Student: The target is the ribonuclease P protein component from Desulforamulus reducens: MKKFVSLKKNSDFRNVYRFGVSAANRYLVLYKFPNKGLGRRFGFSISKKVGKAVCRNRLRRILKELCRFHLDRFSDDCDFVFIVRQTSSDQDFHQMEKHMWHVWGKLNKQEKN

The starting binder is a nanobody: EVQLVESGGGVVQPGGSLRLSCAASGFTIIIYDMYWYRQAAGIERELIASIDFDGNTKYVDSVKGRFTISRDNSENTMYLQMNSLRAEDTGLYYCASKNHLLGDGSDTEEYWGQGTLVTVSS

Structure prediction before any mutation:
Amino acid sequence: MKKFVSLKKNSDFRNVYRFGVSAANRYLVLYKFPNKGLGRRFGFSISKKVGKAVCRNRLRRILKELCRFHLDRFSDDCDFVFIVRQTSSDQDFHQMEKHMWHVWGKLNKQEKN
Amino acid sequence: EVQLVESGGGVVQPGGSLRLSCAASGFTIIIYDMYWYRQAAGIERELIASIDFDGNTKYVDSVKGRFTISRDNSENTMYLQMNSLRAEDTGLYYCASKNHLLGDGSDTEEYWGQGTLVTVSS
């Protein structure tokens, strides 16, 4: 049974940013870093400049729900971190879904080997 | 290893120009806010310009209109174009990178360069 697991530790985020591969679009940056057998883990970083806490929590919930629903589309034993850019502050669920798949597609295209 | 390395400092006459570079290694600057600080002898280090990862810039009044901060994410490098230099601009110039994205975006980590010396002398 596959479970949705959140990244919590600053050290885990730091490792993803330092050693992971990434892709970006206007709204999101997505990092991917192979972990050593820890399953799929997800982090969502949204700086305070994106908006107030209500806005940041809404965007975080949208992305969590999308990842949870589509868990099988993300490689096993990898840490994934989404970084939400300031341009996302006024985007709704459908808009964020499109942006997520676009950046996900960019990341997977550059890793196609 | 994470490094920021400044270059482009030197000796210039008043009214002259210099372009400083801050090259990053061990991380990509695309998600980082980037900063230039300067330190004159006997004074605390002061922030003079910033550029966030979306490209928004800010300047202190003493350099506004004379200095331009920019970033080139593809070269992993930040720049400071300094025009109309004055004797008061003499000092050690540091770049800094701040990561505001640790955890849920509430924590901060900083990286600092070693500095490049700018001397404006007649």
């Amino acid at each position: 049974m596959k479970k949705f697991v959140s990244l919590k530790k600053n050290s885990d985020f730091r490792n993803v940013y330092r050693f992971g591969v990434s892709a970006a679009n206007r709204y999101l940056v997505l990092y991917k870093f192979p972990n050593k057998g820890l399953g799929r883990r997800f982090g969502f970083s949204i700086s305070k400049k994106v908006g107030k806490a209500v806005c940041r929590n809404r965007l975080r919930r949208i992305l969590k729900e999308l990842c949870r629903f589509h868990l099988d589309r993300f490689s096993d034993d990898c840490d994934f971190v989404f970084i939400v850019r300031q341009t996302s502050s006024d985007q709704d669920f459908h808009q964020m879904e499109k942006h997520m798949w676009h950046v996900w597609g960019k990341l997977n295209k550059q890793e196609k080997n | 290893e994470v490094q920021l390395v400044e270059s482009g400092g030197g000796v210039v006459q008043p009214g002259g120009s210099l372009r400083l570079s801050c090259a990053a290694s061990g991380f990509t600057i695309i998600i980082y806010d980037m900063y230039w600080y300067r330190q004159a002898a006997g004074i605390e280090r002061e922030l003079i310009a910033s550029i966030d990862f979306d490209g928004n810039t800010k300047y202190v009044d003493s350099v506004k209109g004379r200095f331009t901060i920019s970033r080139d994410n593809s070269e992993n490098t930040m720049y400071l174009q300094m025009n109309s230099l004055r004797a008061e601009d003499t000092g050690l110039y540091y770049c800094a990178s701040k990561n505001h994205l640790l955890g849920d975006g509430s924590d901060t980590e900083e990286y600092w360069g070693q500095g490049t010396l700018v001397t404006v002398s007649s």

Where do they meet?

Tutor: All structures and binding outcomes here are computed, not measured. Numbering runs sequentially along each chain, without an antibody scheme. The target offers a packing surface around Tyr17, Tyr31 and Ile83, hydrogen-bond partners at Asn10 and Ser45, and positive charges at Arg14, Lys49, Arg60 and Arg85. All three of the binder's CDR loops take part. Each candidate mutates the running best binder, and only improvements carry forward.

Student: Binder Asp33 in CDR1 forms a salt bridge with target Lys49, and Asn99 in CDR3 rests against target Tyr17. Is p.Asp33Ser with p.Asn99Ser stronger, weaker or unchanged?

Tutor: Weaker, by prediction, with no reliable bound arrangement. Serine may give up both charge pairing and packing, but the two effects cannot be separated.

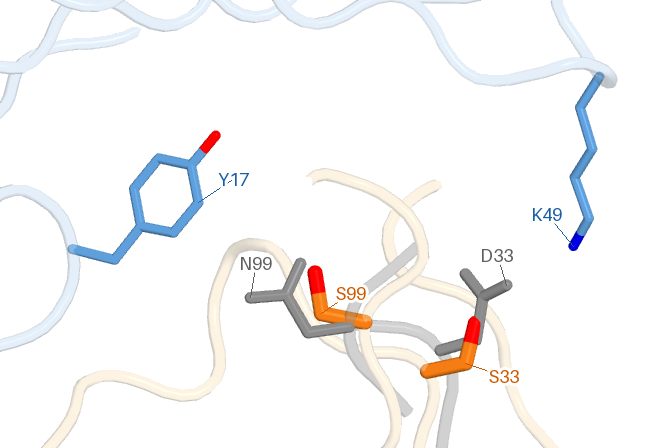
Binder p.Asp33Ser and p.Asn99Ser, old side chains gray and new ones orange, with target Tyr17 and Lys49 in blue. Dashes in these pictures mark polar contacts in a single prediction; some don't hold up in repeat predictions, and the text doesn't count them.

Student: Binder Phe53 in CDR2 grazes target Ile83 and Arg85. Does p.Phe53Met improve binding, together with p.Asn99Leu beside target Tyr17?

Tutor: Yes, predicted binding rises, and both carry forward. Met53 settles against target Ile83 and makes a backbone hydrogen bond with Arg85. Leu99 keeps the Tyr17 contact, and binder Asp54 gains target Gln86. Flexible methionine may fit better, though either mutation could be responsible.

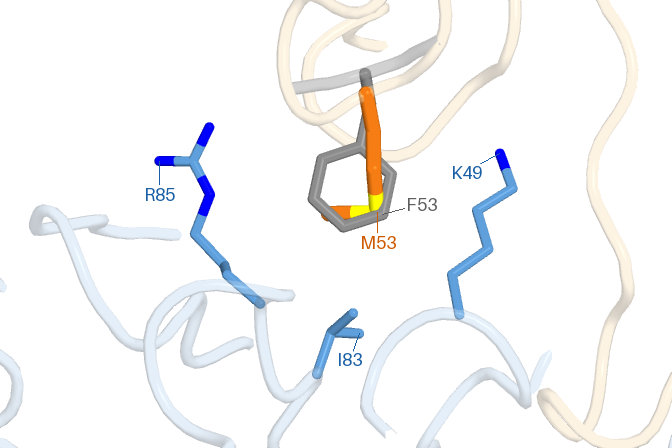
Binder p.Phe53Met with target Lys49, Ile83 and Arg85.

Student: Binder Leu102 in CDR3 only brushes target Asn10, Phe13, Ser45 and Ile46. Does p.Leu102Thr damage the interface?

Tutor: No, it is predicted to help and joins the running best. Thr102 packs against target Phe13 and hydrogen-bonds to Ile46, backbone to backbone. Its shorter, branched side chain probably lets the main chains approach.

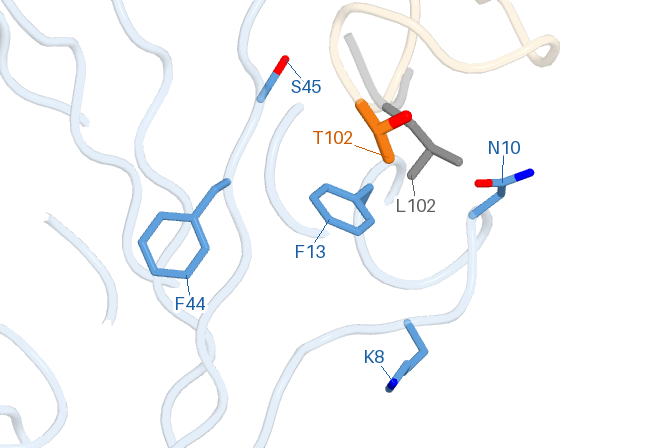
Binder p.Leu102Thr with target Asn10, Phe13 and Ser45.

Student: Binder Met53 contacts target Ile83 and Arg85, while Glu109 in CDR3 pairs with target Arg14. Will p.Met53Trp with p.Glu109Gln bind worse?

Tutor: Yes, far worse in the model. Trp53 spreads over target Val29, Ser47, Ile83 and Arg85 but loses the backbone hydrogen bond. Gln109 still touches Arg14, whose salt bridge passes to binder Asp107. Extra packing apparently cannot offset the losses.

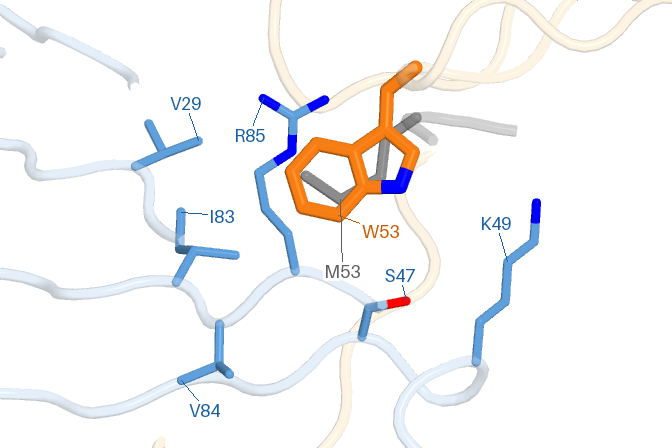
Binder p.Met53Trp with target Val29, Ser47, Ile83 and Arg85.

Student: Binder Leu101 in CDR3 nestles against target Asn10, Arg14 and Tyr17. Is p.Leu101Tyr, with p.Glu109Arg at the Arg14 salt bridge, better, worse or the same as the running best?

Tutor: Much worse, as computed. Tyr101 only skims target Tyr17 and Ser45, and Arg109 puts positive charge near Arg14, although binder Asp107 gains a bridge there. Bulk and repulsion may both contribute.

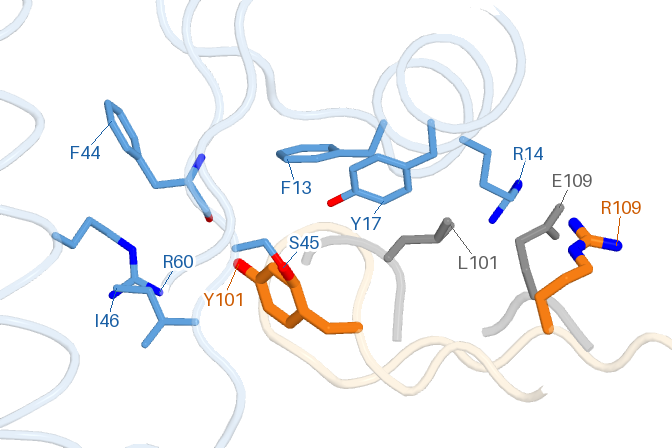
Binder p.Leu101Tyr and p.Glu109Arg with target Arg14, Tyr17 and Ser45.

Student: Binder Ile31 in CDR1 sits among target Tyr17, Val29, Tyr31 and Ile83. How would you class p.Ile31Leu: stronger, weaker or unchanged?

Tutor: Much weaker, the prediction says, and the binder has no dependable placement. Leucine is the same size but branches differently, so shape probably matters here.

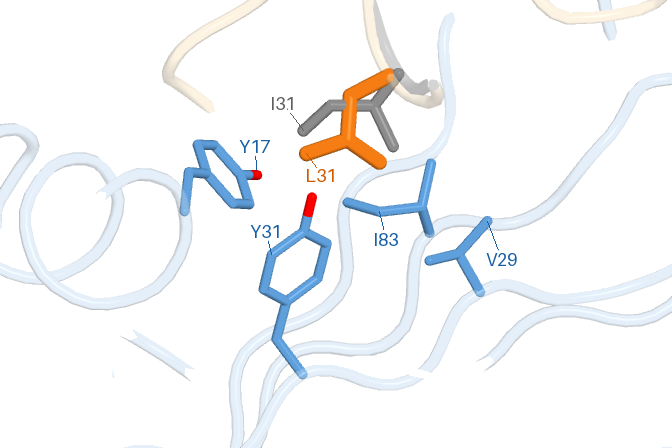
Binder p.Ile31Leu with target Tyr17, Val29, Tyr31 and Ile83.

Student: Binder Asn56 in CDR2 hydrogen-bonds to target Gln86. Does p.Asn56Ser, with p.Ile31Tyr in that same hydrophobic cluster, improve binding?

Tutor: No, modelled binding is far worse, with no trustworthy geometry. Tyrosine may crowd the cluster, though the serine's share is unknown.

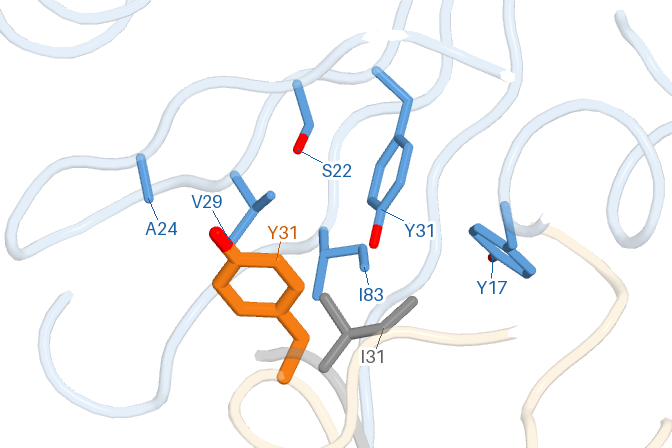
Binder p.Ile31Tyr with target Tyr17, Val29, Tyr31 and Ile83.

Student: Binder Gly26 in CDR1 makes a backbone hydrogen bond with target Arg18, and Asp54 in CDR2 bridges target Lys49 and Arg85. Do p.Gly26Asp and p.Asp54Glu harm the interface?

Tutor: Yes, binding is expected to suffer greatly. Asp26 hardly reaches Arg18, while Glu54 holds target Arg85 and Gln86 but loses Lys49. Glycine's flexibility or aspartate's shorter reach may matter more than added negative charge.

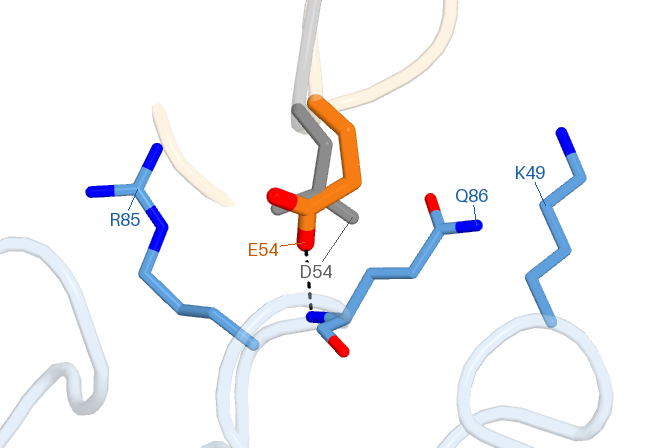
Binder p.Asp54Glu with target Lys49, Arg85 and Gln86.

Student: Binder Leu101 also has a backbone hydrogen bond with target Tyr17. Will p.Leu101Phe alone bind worse?

Tutor: Yes, it is predicted to be worse. Phe101 lies against target Phe13 and Tyr17 but loses that bond and the Asn10 and Arg14 packing. Binder Asp107 also loses its Asn10 bond, suggesting that the ring disturbs the loop.

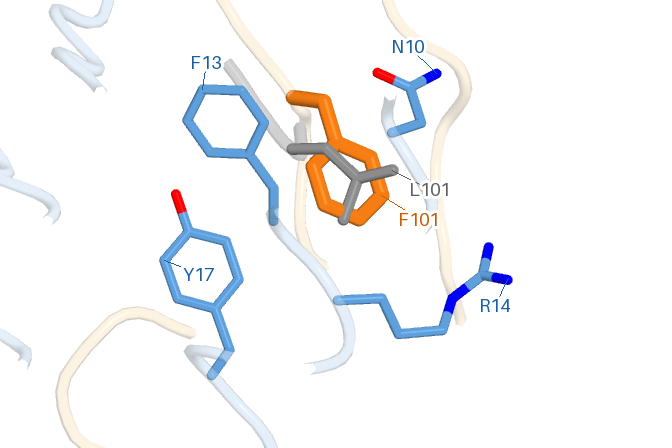
Binder p.Leu101Phe with target Asn10, Phe13, Arg14 and Tyr17.

Student: Binder Asn56 bonds to target Gln86, and Thr102 holds target Phe13 and Ile46. How does p.Asn56Asp with p.Thr102Leu compare with the running best?

Tutor: Worse in the model. Both new residues make only glancing contacts, and the missing Gln86 and Ile46 hydrogen bonds plausibly explain the decline.

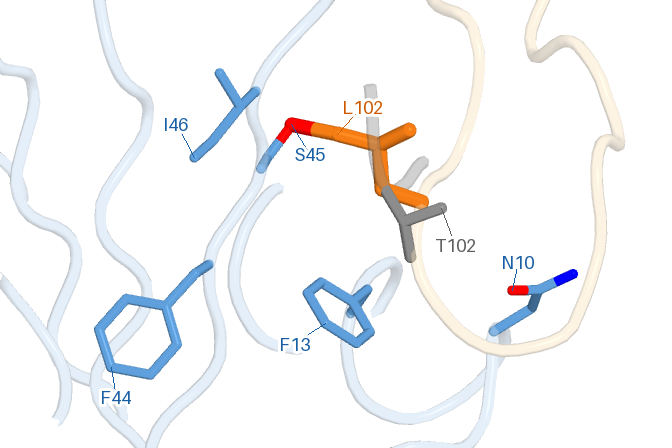
Binder p.Thr102Leu with target Phe13, Ser45 and Ile46.

Student: In CDR3, binder His100 grazes target Ser45, and Ser106 has no lasting partner. Is p.His100Arg with p.Ser106Gly stronger, weaker or unchanged?

Tutor: Much stronger by prediction, so both are kept. Arg100 merely grazes Ser45 and Gly106 target Asn10. Binder Asp104, however, gains a backbone bond with target Ile46, packing with Arg56 and a salt bridge with Arg60. The benefit seems indirect, perhaps through loop shape, and neither mutation alone can be credited.

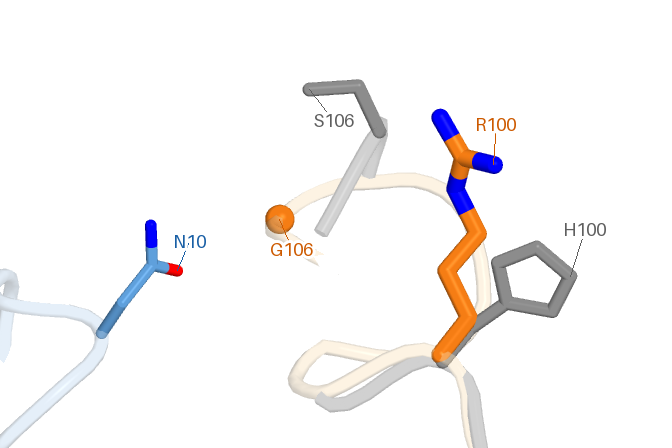
Binder p.His100Arg and p.Ser106Gly with target Asn10.

Student: Binder Met53 lies against target Ile83 and Arg85, with Gly106 near target Asn10. Do the reversions p.Met53Phe and p.Gly106Ser help?

Tutor: No, computed binding falls steeply, and the complex is uncertain. Side-chain fit at 53, backbone freedom at 106, or both may be lost.

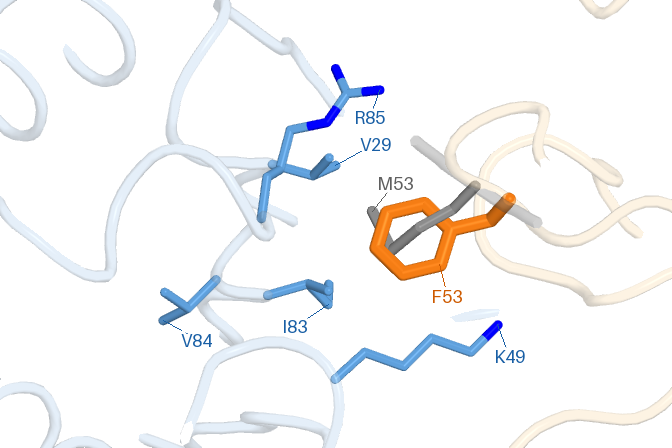
Binder p.Met53Phe with target Val29, Ile83 and Arg85.

Student: Binder Leu101 now contacts target Asn10, Phe13, Arg14 and Tyr17, and Thr102 still holds Phe13 and Ile46. Do p.Leu101Ile and p.Thr102Ser damage the interface?

Tutor: Yes, predicted binding suffers badly. Ile101 loses packing with Arg14 and Tyr17, Ser102 makes only faint contacts, and binder Asp104 loses its Ile46 bond. Binder Asp33 gains a bridge to target Lys49, apparently too little to offset a loosened CDR3.

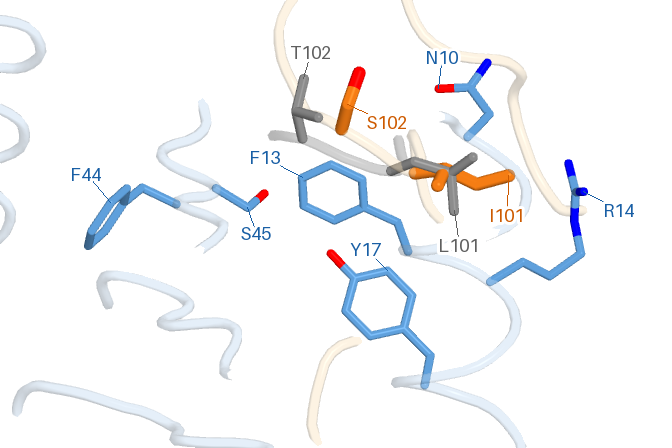
Binder p.Leu101Ile and p.Thr102Ser with target Asn10, Phe13, Arg14 and Tyr17.

Student: Binder Tyr32 in CDR1 brushes target Tyr17, and Glu109 bridges target Arg14. Will p.Tyr32Leu with p.Glu109Tyr bind worse?

Tutor: Yes, far worse as modelled. Leu32 has no stable partner, and Tyr109 touches Arg14 without pairing charges. Binder Asp104 again loses its bond to target Ile46. Removing the acid at 109 is a plausible cause, though not an isolated one.

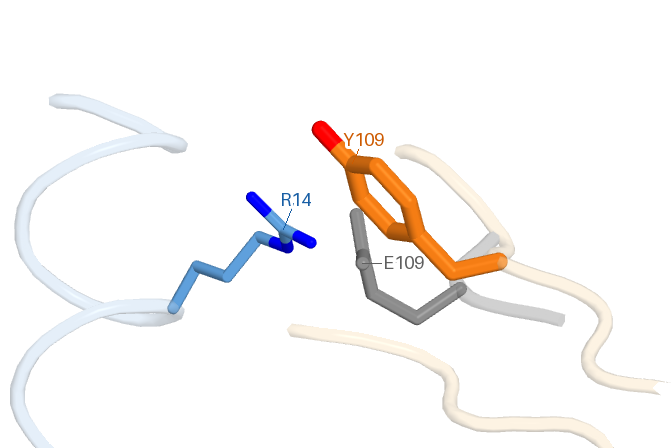
Binder p.Glu109Tyr with target Arg14.

Student: Binder Asp33 has no steady partner in the running best, and Tyr32 only that light Tyr17 contact. Is p.Tyr32Arg with p.Asp33Thr better, worse or the same?

Tutor: Worse, by prediction. Neither new residue engages the target consistently, so the contacts do not explain it.

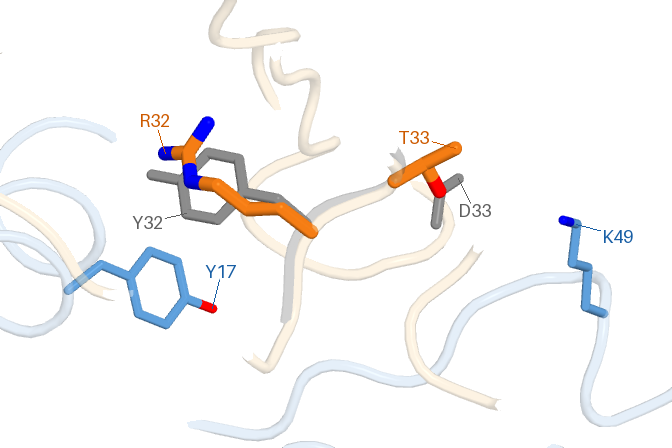
Binder p.Tyr32Arg and p.Asp33Thr with target Tyr17 and Lys49.

Student: Binder Asn56 bonds to target Gln86, and Leu101 covers the target helix from Asn10 to Tyr17. Where does p.Asn56Ser with p.Leu101Ile fall: stronger, weaker or unchanged?

Tutor: Much weaker in the model. Ile101 keeps leucine's partners this time, but Ser56 loses Gln86, and binder Asp107 loses a backbone bond with Asn10. Those polar losses may be the cost.

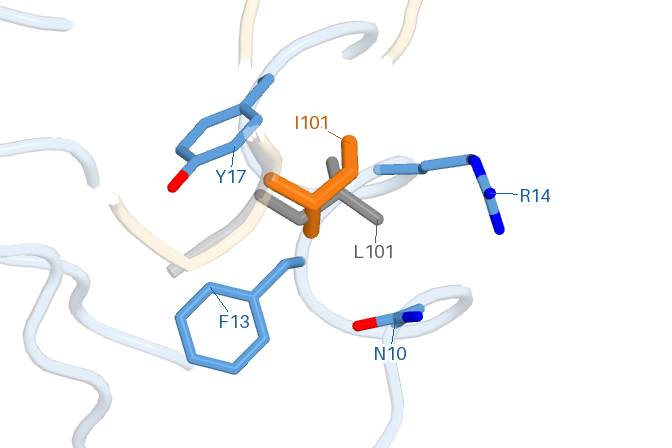
Binder p.Leu101Ile with target Asn10, Phe13, Arg14 and Tyr17.

Student: Binder Arg100 scarcely meets target Ser45. Does p.Arg100Asn improve binding?

Tutor: No, predicted binding drops sharply. Asn100 gains a backbone bond with target Lys48, but the binder shifts, its Leu101 leaving target Asn10 and meeting Ser45, Ile46 and Ile83. Arginine may help position the loop despite touching so little.

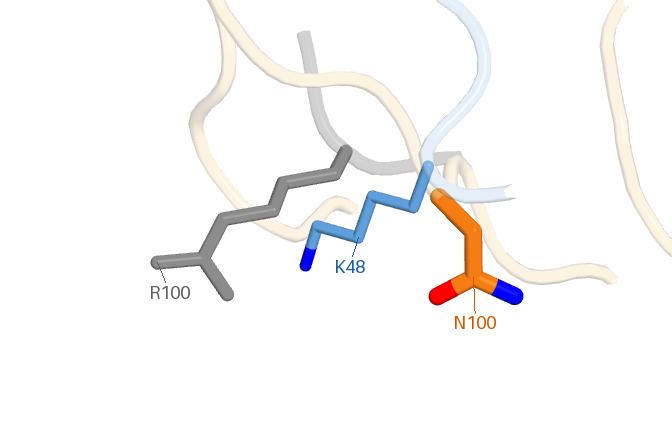
Binder p.Arg100Asn with target Lys48.

Student: Does p.Arg100Tyr at that light Ser45 contact harm the interface, combined with p.Thr102Leu where the binder holds target Phe13 and Ile46?

Tutor: Yes, a large loss is predicted. Tyr100 still skims Ser45 and Leu102 keeps Phe13, but binder positions 102 and 104 both lose their Ile46 bonds, and Asp104 releases target Arg56. Broken backbone pairing is a likely contributor.

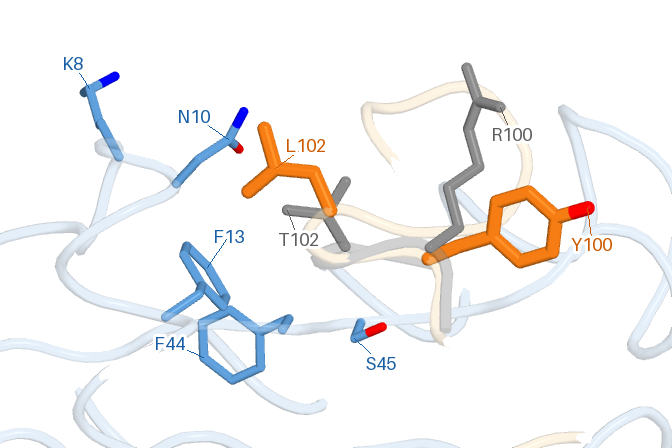
Binder p.Thr102Leu and p.Arg100Tyr with target Asn10, Phe13 and Ser45.

Student: Binder Tyr32 grazes target Tyr17, and Met53 rests on target Ile83 and Arg85. Will p.Tyr32Gly with p.Met53Tyr bind worse?

Tutor: Yes, far worse as computed, with no reliable structure to interpret. Glycine may loosen CDR1, or the ring at 53 may fit poorly.

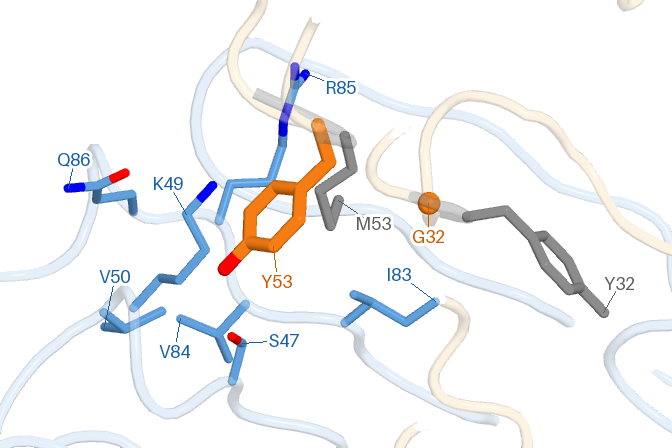
Binder p.Met53Tyr and p.Tyr32Gly with target Lys49, Ile83 and Arg85.

Student: Which design is best overall?

Tutor: The one carrying p.Phe53Met, p.Asn99Leu, p.His100Arg, p.Leu102Thr and p.Ser106Gly. It is predicted to bind far better than the start, with a confidently modelled interface.

Its sequence is: EVQLVESGGGVVQPGGSLRLSCAASGFTIIIYDMYWYRQAAGIERELIASIDMDGNTKYVDSVKGRFTISRDNSENTMYLQMNSLRAEDTGLYYCASKLRLTGDGGDTEEYWGQGTLVTVSS

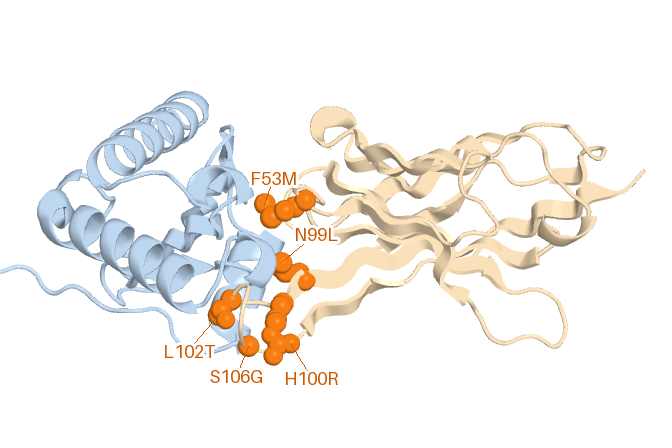
The final complex, target pale blue and binder pale orange, with side chains that differ from the start as orange spheres.

Student: What does this target want from a binder?

Tutor: The predictions favor closely fitted, nonaromatic hydrophobic side chains: binder Ile31 among target Tyr17, Val29, Tyr31 and Ile83, Met53 on target Ile83 and Arg85, and Leu101 along the target helix bearing Phe13 and Tyr17. Binder Leu99 also lies on Tyr17, though its own contribution is unresolved.

They favor acids facing the target's positive charges, with binder Asp52 and Asp54 at Lys49, Asp54 also at Arg85, Asp104 at Arg56 and Arg60, and Asp107 and Glu109 at Arg14. Binder Asn56 adds a hydrogen bond to target Gln86. In CDR3, they favor Thr102 and Asp104 pairing with the backbone of target Ile46, in a loop perhaps shaped by Arg100 and Gly106.

They argue against rings at binder positions 31, 53 and 101 and against removing the acid at 109, although much of that evidence comes from paired mutations. Even a swap to leucine at 31 or asparagine at 100 carries a large predicted cost, so neither similar chemistry nor sparse contact makes a position safe to change.